The target was the bacterial twitching motility protein PilT.

Target sequence: MRLLLDTQLLIWASDLSPRLSRRAADLIEDPDNDLHFSVASIWETAIKFGLGRPDFHADPRVLRPGLLAAGFREVQVTARHALTVLDLPRLHGDPFDRMLVAQARNEGLVLLTSDRLLDGYPGDIRRV

Starting binder sequence: RKIIVKPFKLKRRPIYRQFYFLDEDRLVLIAIREPDPKKKGIKPGQHELVVFKDDKLYVFEIENPKEYSVEELAEIGLKLLKEAQ

Predicted structure:
């Protein structure tokens, strides 16, 4: 499968966090799966890291090279992706999650998420 | 140089060593990973030395990387990168 991980899953996977579910770990470790991350997730991480939150330690300057070295493919944010957001139902206000959904639809990716709020969006979205 | 060691079992091709350092105040990643098992002609002890610098990922061959320190691997990676440019 061609997988797109949401931002939280990328962070948990990169840290080998116990918060990463067995199902998510099995999908990431499967050699038949092609792993992707979005530039939108790098941007979201940069915003959160730059705010200086005491419990947010994911440095995007470290995260991105580590993902690339681990064989993840980077998905750029395009005007087409941004325009696709207009076609999504208004289920919640998180612009980063909505961009990931739009990108998964445009690029034929399976979006992996731990967030129940994404269940209502169109496309192949799998909660792990 | 500041070195940050990261876990190396992230996906199906094991990264057995990964670290970051500063070169001229820019962050550099060095990772040592096993060769693609589907690749033919792999020599005994052959690994890949992965360098991320200046927004680019470079992959080089290295033999018996366990014989080198973290500092030696950084020097080898930067030298190989300079020669490839």
């Amino acid at each position: 499968m061609r997988l797109l991980l949401d931002t939280q899953l990328l962070i948990w996977a990169s840290d080998l966090s116990p918060r990463l579910s067995r199902r998510a770990a099995d999908l990431i470790e499967d050699p038949d799966n092609d792993l992707h991350f979005s530039v939108a997730s790098i941007w979201e991480t940069a915003i959160k890291f730059g705010l200086g939150r005491p419990d947010f330690h994911a440095d995007p300057r470290v995260l991105r090279p580590g993902l690339l070295a681990a064989g993840f493919r980077e998905v750029q944010v395009t005007a087409r992706h941004a325009l696709t957001v207009l076609d999504l139902p208004r289920l919640h206000g998180d612009p980063f999650d909505r961009m990931l959904v739009a990108q998964a639809r445009n690029e034929g990716l399976v979006l992996l998420t731990s967030d129940r709020l994404l269940d209502g969006y169109p496309g192949d979205i799998r909660r792990v | 140089r500041k070195i940050i060691v990261k876990p190396f079992k992230l996906k199906r091709r094991p990264i057995y060593r990964q670290f970051y350092f500063l070169d001229e105040d820019r962050l550099v990643l060095i990772a040592i990973r096993e060769p693609d098992p589907k690749k033919k002609g792999i020599k005994p002890g052959q690994h890949e030395l992965v360098v991320f610098k200046d927004d680019k990922l470079y992959v080089f061959e290295i033999e018996n990387p366990k014989e080198y320190s973290v500092e030696e691997l950084a020097e080898i990676g930067l030298k190989l990168l300079k020669e490839a440019q």

All structures and binding outcomes described here were predicted by computer, not measured.

The first design carried L10R/R33K. Binder loop residue L10 had rested on target A13 and F72, and R33 had hydrogen-bonded to the backbone of target A69. The modelled interface deteriorated. K33 kept that bond, but R10 turned to target I28 and E29, which suggests that the cost lay in giving up leucine's hydrophobic contacts.

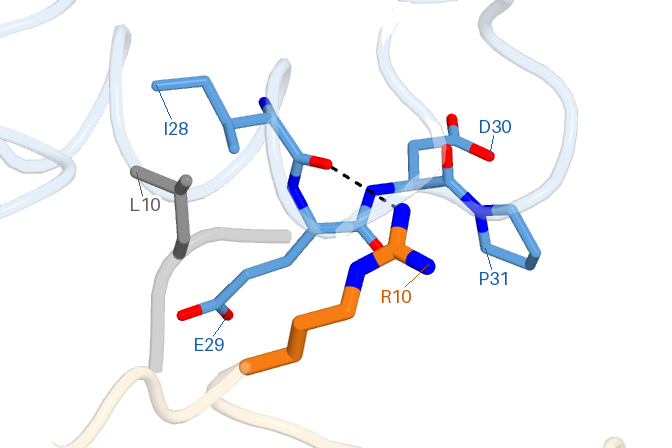
L10R near target I28 to P31, with the old binder laid onto the new pose; the old side chain is gray, the new one orange and target residues blue. Here and below, any dashes link polar atoms that lie close in one sampled model; the text follows the consensus of the predictions, so the two can differ.

K11M/R33E was also made from the starting binder, whose K11 grazed target E29 while R33, on strand 3, bonded to target A69. This was a far poorer predicted binder, with no reliable placement on PilT. Glutamate cannot donate a hydrogen bond to a backbone carbonyl as arginine and lysine can, a plausible cause, although K11M may have contributed.

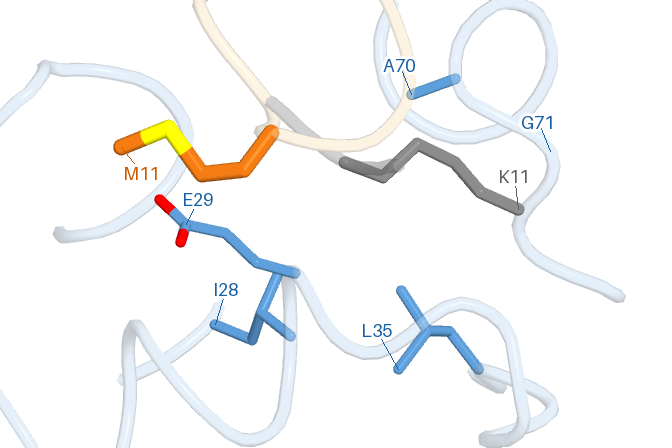
K11M with target I28, E29, L35 and A70.

In K6A/R12S/F52D, the old K6 had touched target V62, R12 had met target D30, P31 and the N33 backbone, and F52 on strand 4 had covered target P65 and L68. The combination was computed to be strongly unfavorable. A6 hardly reached V62, S12 bonded to the target A70 backbone instead, and D52 retained only P65. Shorter side chains and a charge against a nonpolar helix face probably both hurt.

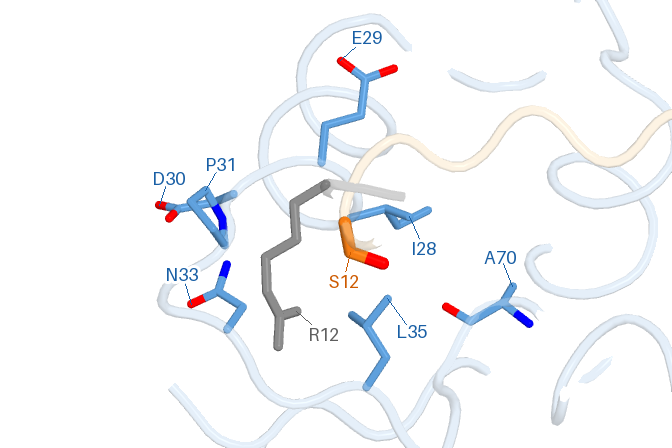
R12S with target D30, P31, N33 and A70.

K6G/P7K/L57R altered binder K6, beside target V62, P7, which brushed target S14 and L16, and L57 on strand 5, which lay against target L68 and A69. The modelled interface deteriorated sharply. None of the new residues held a lasting contact, so lost nonpolar packing was a likely cause.

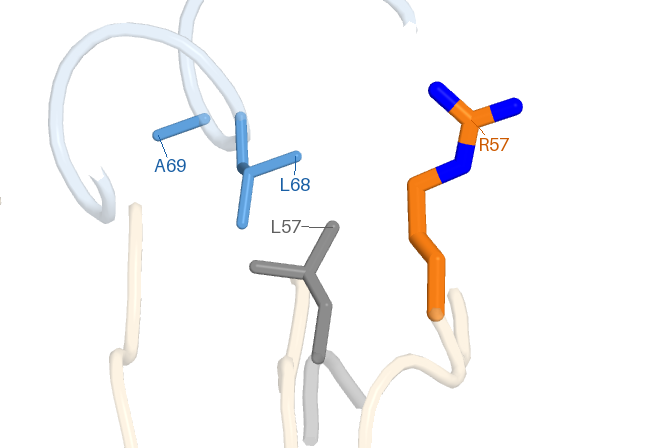
L57R with target L68 and A69.

The next design was K6G/Q18I/L29E. Binder K6 had contacted target V62, Q18 on strand 2 had skimmed target G66, and L29 on strand 3 had sat on target P65. The result was a poorer predicted binder. G6 lost its contact and I18 remained marginal. E29 kept P65 and bonded to the G66 backbone, perhaps too little to repay partly burying a carboxylate.

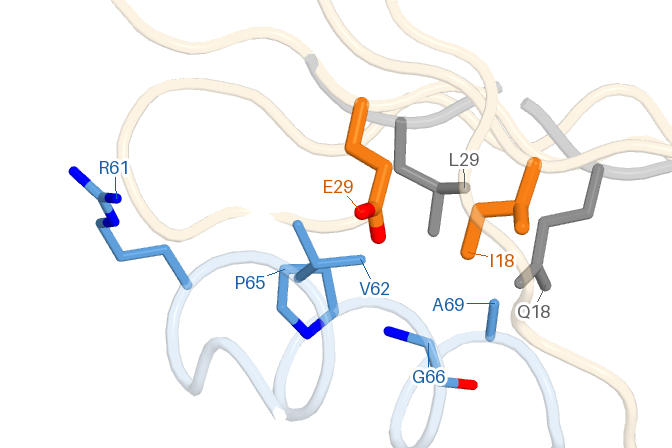
L29E and Q18I with target V62, P65 and G66.

L29F/L57M exchanged the binder leucines lying on target P65 and on target L68 and A69, respectively. The modelled interface improved, and this design replaced the start as the parent sequence, the basis for further replacements. F29 spread across target V62, P65 and G66, whereas M57 kept only L68. The ring's wider coverage of the helix may explain the gain, though neither replacement was tested alone.

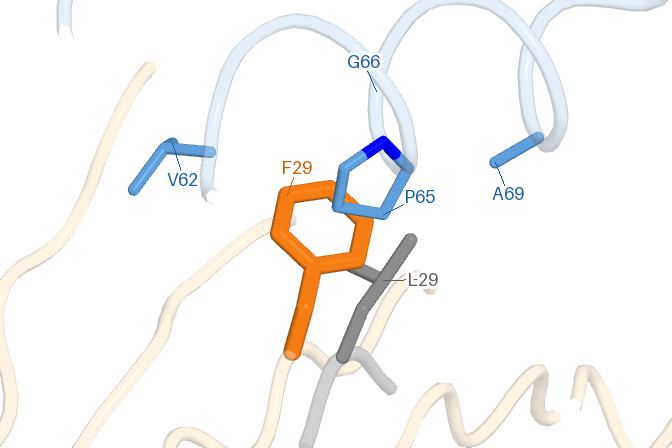
L29F with target V62, P65, G66 and A69.

P7N/Q18I changed binder residues that only lightly touched target S14 and G66, respectively. It was computed to be unfavorable. N7 brushed target S14 and D15, and I18 found no stable partner. Elsewhere, binder K6 lost a salt bridge to target D15 and binder F8 left target A70, which may have outweighed gains by binder K9 and L10.

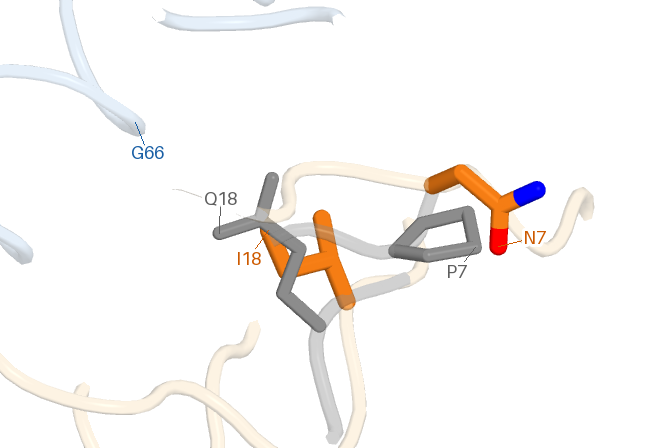
P7N and Q18I with target G66.

P7F/V50F placed aromatic rings where binder P7 had grazed target S14 and V50, on strand 4, had grazed target A69. Predicted binding was essentially unchanged, and the parent sequence was kept. F7 stayed peripheral. F50 settled on target L68 and A69 while binder M57 lost L68, so the ring seemingly took over a neighbor's role.

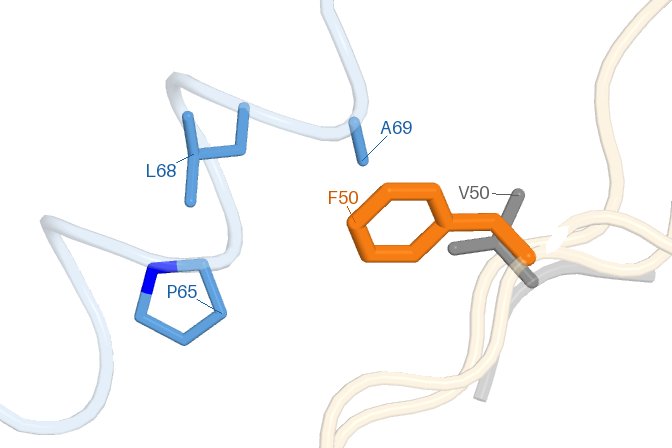
V50F with target P65, L68 and A69.

K11Y/R12F/M57W came next. Binder K11 had engaged target E29, R12 had hydrogen-bonded to the backbone of target D30 and N33 while leaning on L35, and M57 had touched target L68. This design was a much poorer predicted binder. Y11 and W57 both widened their packing, but F12 merely skimmed target A70. The added aromatic surface apparently could not replace the loop's hydrogen bonds.

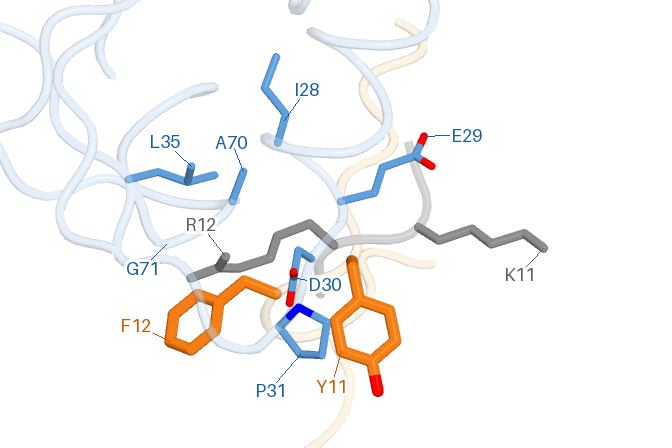
R12F and K11Y with target E29, D30, P31, L35 and A70.

R12M/F29N replaced that same backbone-bonding arginine, along with the binder ring covering target V62, P65 and G66. The modelled interface deteriorated. M12 lay against target L35 and G71 without hydrogen bonds, and N29 reached only P65. Methionine mimics the aliphatic stem of arginine but lacks its polar tip, which probably accounted for part of the loss.

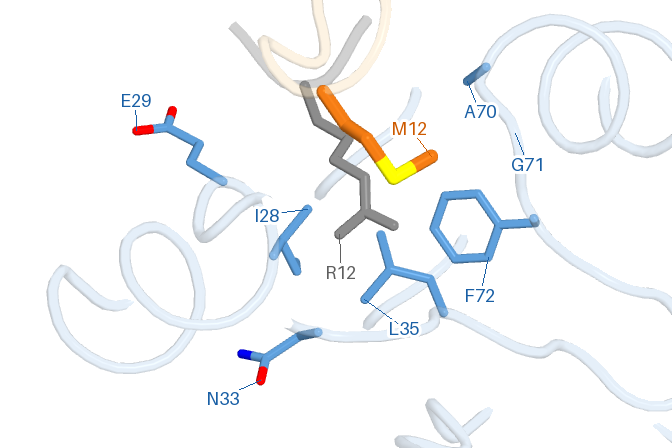
R12M with target N33, L35 and G71.

Before K9Y/F29L/F52V, binder K9 had rested on target L16, F29 on target V62, P65 and G66, and F52 on target P65. These replacements were computed to be unfavorable. Y9 and V52 kept the same partners, while L29 let go of V62. Thinner packing over the helix is one possible reason, but contacts were also gained elsewhere, leaving the cause uncertain.

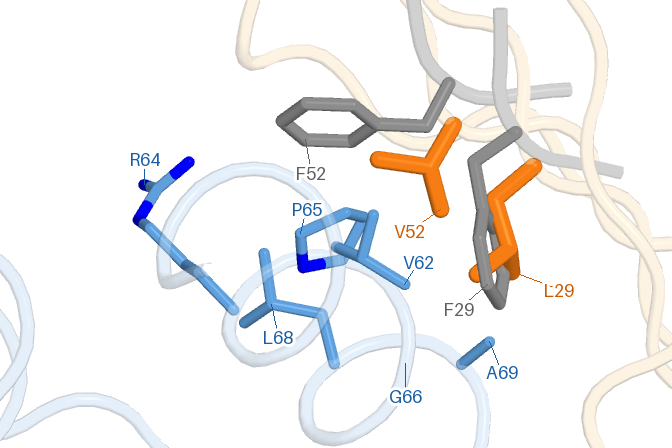
F29L and F52V with target V62, P65, G66 and L68.

Q18I/L22Y/F29A involved binder Q18, at the edge of target G66, L22 on strand 2, which had no regular partner, and F29 on the target helix. A better predicted binder resulted, and it became the parent sequence. I18 now covered target V62 and P65, Y22 hydrogen-bonded to target R61, and A29 kept P65. I18 had made little contact when position 29 was glutamate or phenylalanine, so alanine may have made room for it. The share owed to Y22 could not be separated.

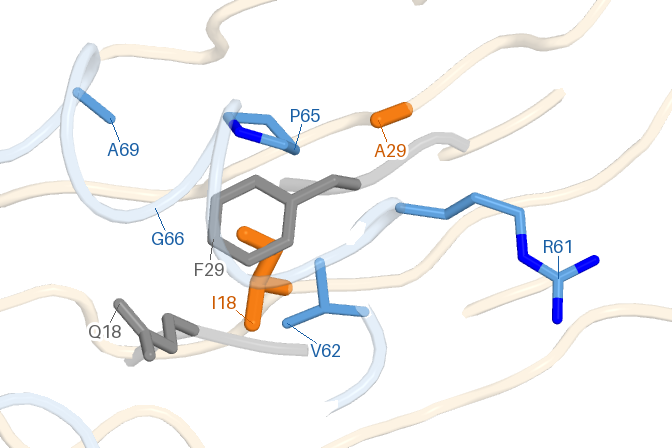
F29A and Q18I with target R61, V62, P65 and G66.

R12F/A29Y was built on this parent sequence, in which R12 bonded to the backbone of target I28, D30 and N33, and A29 touched target P65. The modelled interface deteriorated greatly. F12 made only packing contacts, with target L35 and A70. Y29 spanned target V62, P65 and G66, while binder Y20 lost target D59. The missing arginine bonds were again a likely cause, possibly compounded by crowding near binder I18.

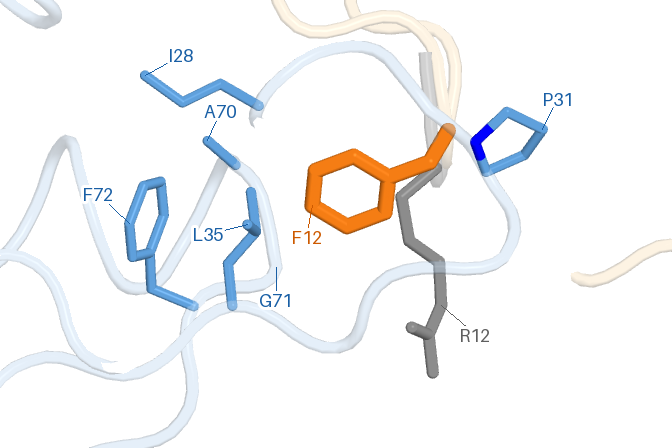
R12F with target I28, L35 and A70, the old binder laid onto the new pose.

L49M/E63F changed binder positions on strands 4 and 5, neither in sustained contact with PilT. The pair was computed to be favorable and was carried into the parent sequence. The new residues did not engage the target either. Binder K9 gained packing against target D15 and binder R33 lost packing against target A69, shifts that do not explain the improvement.

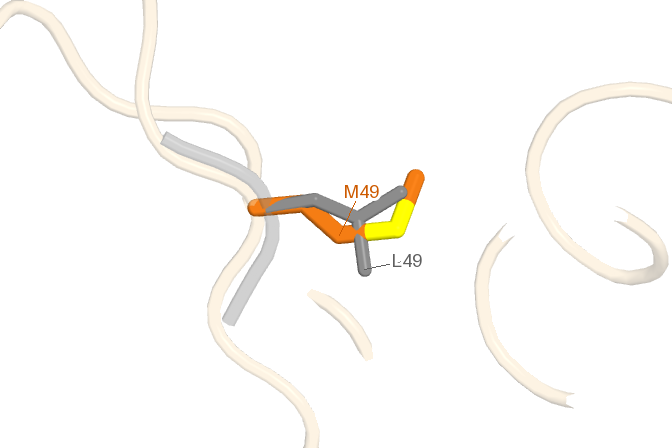
L49M, with no target residue near enough to be drawn.

In R13Q/I18M, binder loop residue R13 had lain against target A70, and I18 against target V62 and P65. The design was a poorer predicted binder. Both new residues kept those partners, but binder K9, L10 and K11 lost packing with target D15, F72 and E29, respectively, hinting at an indirect disturbance of the loop.

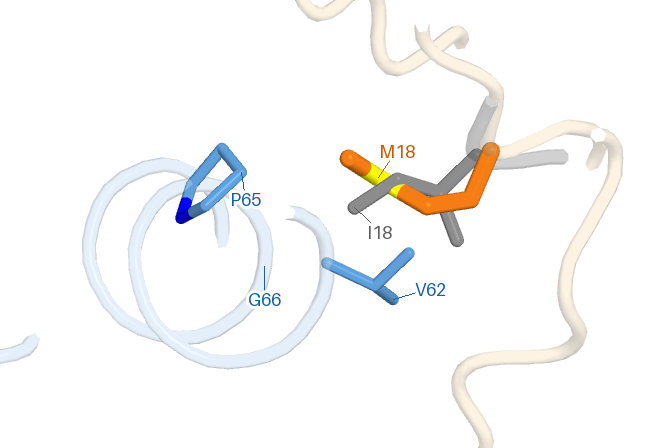
I18M with target V62, P65 and G66.

F8L/K9N/Y20Q altered the binder's loop and strand 2. F8 had nestled among target S14, L63, G66 and L67, K9 had paired backbone to backbone with target S14, and Y20 had hydrogen-bonded to target D59 and R61. The set was computed to be highly unfavorable. No dependable bound arrangement emerged, so the new contacts were unknown, though removing both aromatic side chains plausibly took away important anchors.

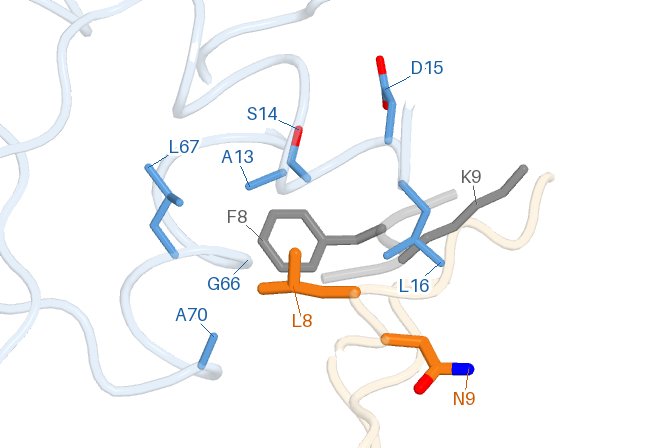
F8L and K9N with target S14, D15, L16, G66 and L67.

The best design overall was the one that added L49M/E63F. It differed from the start by Q18I/L22Y/L29A/L49M/L57M/E63F and was a far better predicted binder, with a confidently modelled interface.

Final binder sequence: RKIIVKPFKLKRRPIYRIFYFYDEDRLVAIAIREPDPKKKGIKPGQHEMVVFKDDKMYVFEIFNPKEYSVEELAEIGLKLLKEAQ

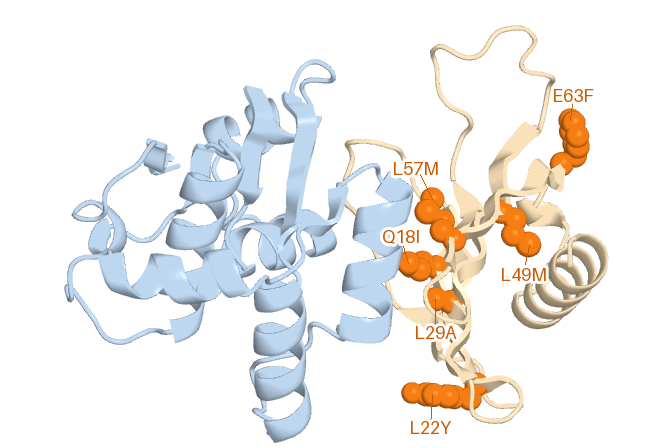
The final complex, with the target pale blue, the binder pale orange and side chains that differ from the start as orange spheres.

Taken together, the predictions favored a binder sheet that laid nonpolar side chains over target V62, P65, L68 and A69: phenylalanine at binder position 52, and either phenylalanine at 29 or, in the best design, alanine at 29 with isoleucine at 18. Polar contacts bordered this patch. Binder Y20 bonded to target D59 and R61, Y22 to target R61 and R33 to the target A69 backbone, while D55 formed a salt bridge with target R64. In the binder loop, the predictions favored hydrophobic F8 and L10, and arginine at 12 to reach the target backbone at I28, D30 and N33.

They disfavored every design that removed R12, put a charge at binder position 10, 29, 52 or 57, reversed the charge at 33, or dropped the rings at 8 and 20. Because replacements always came in groups, these preferences remain inferences about the individual positions.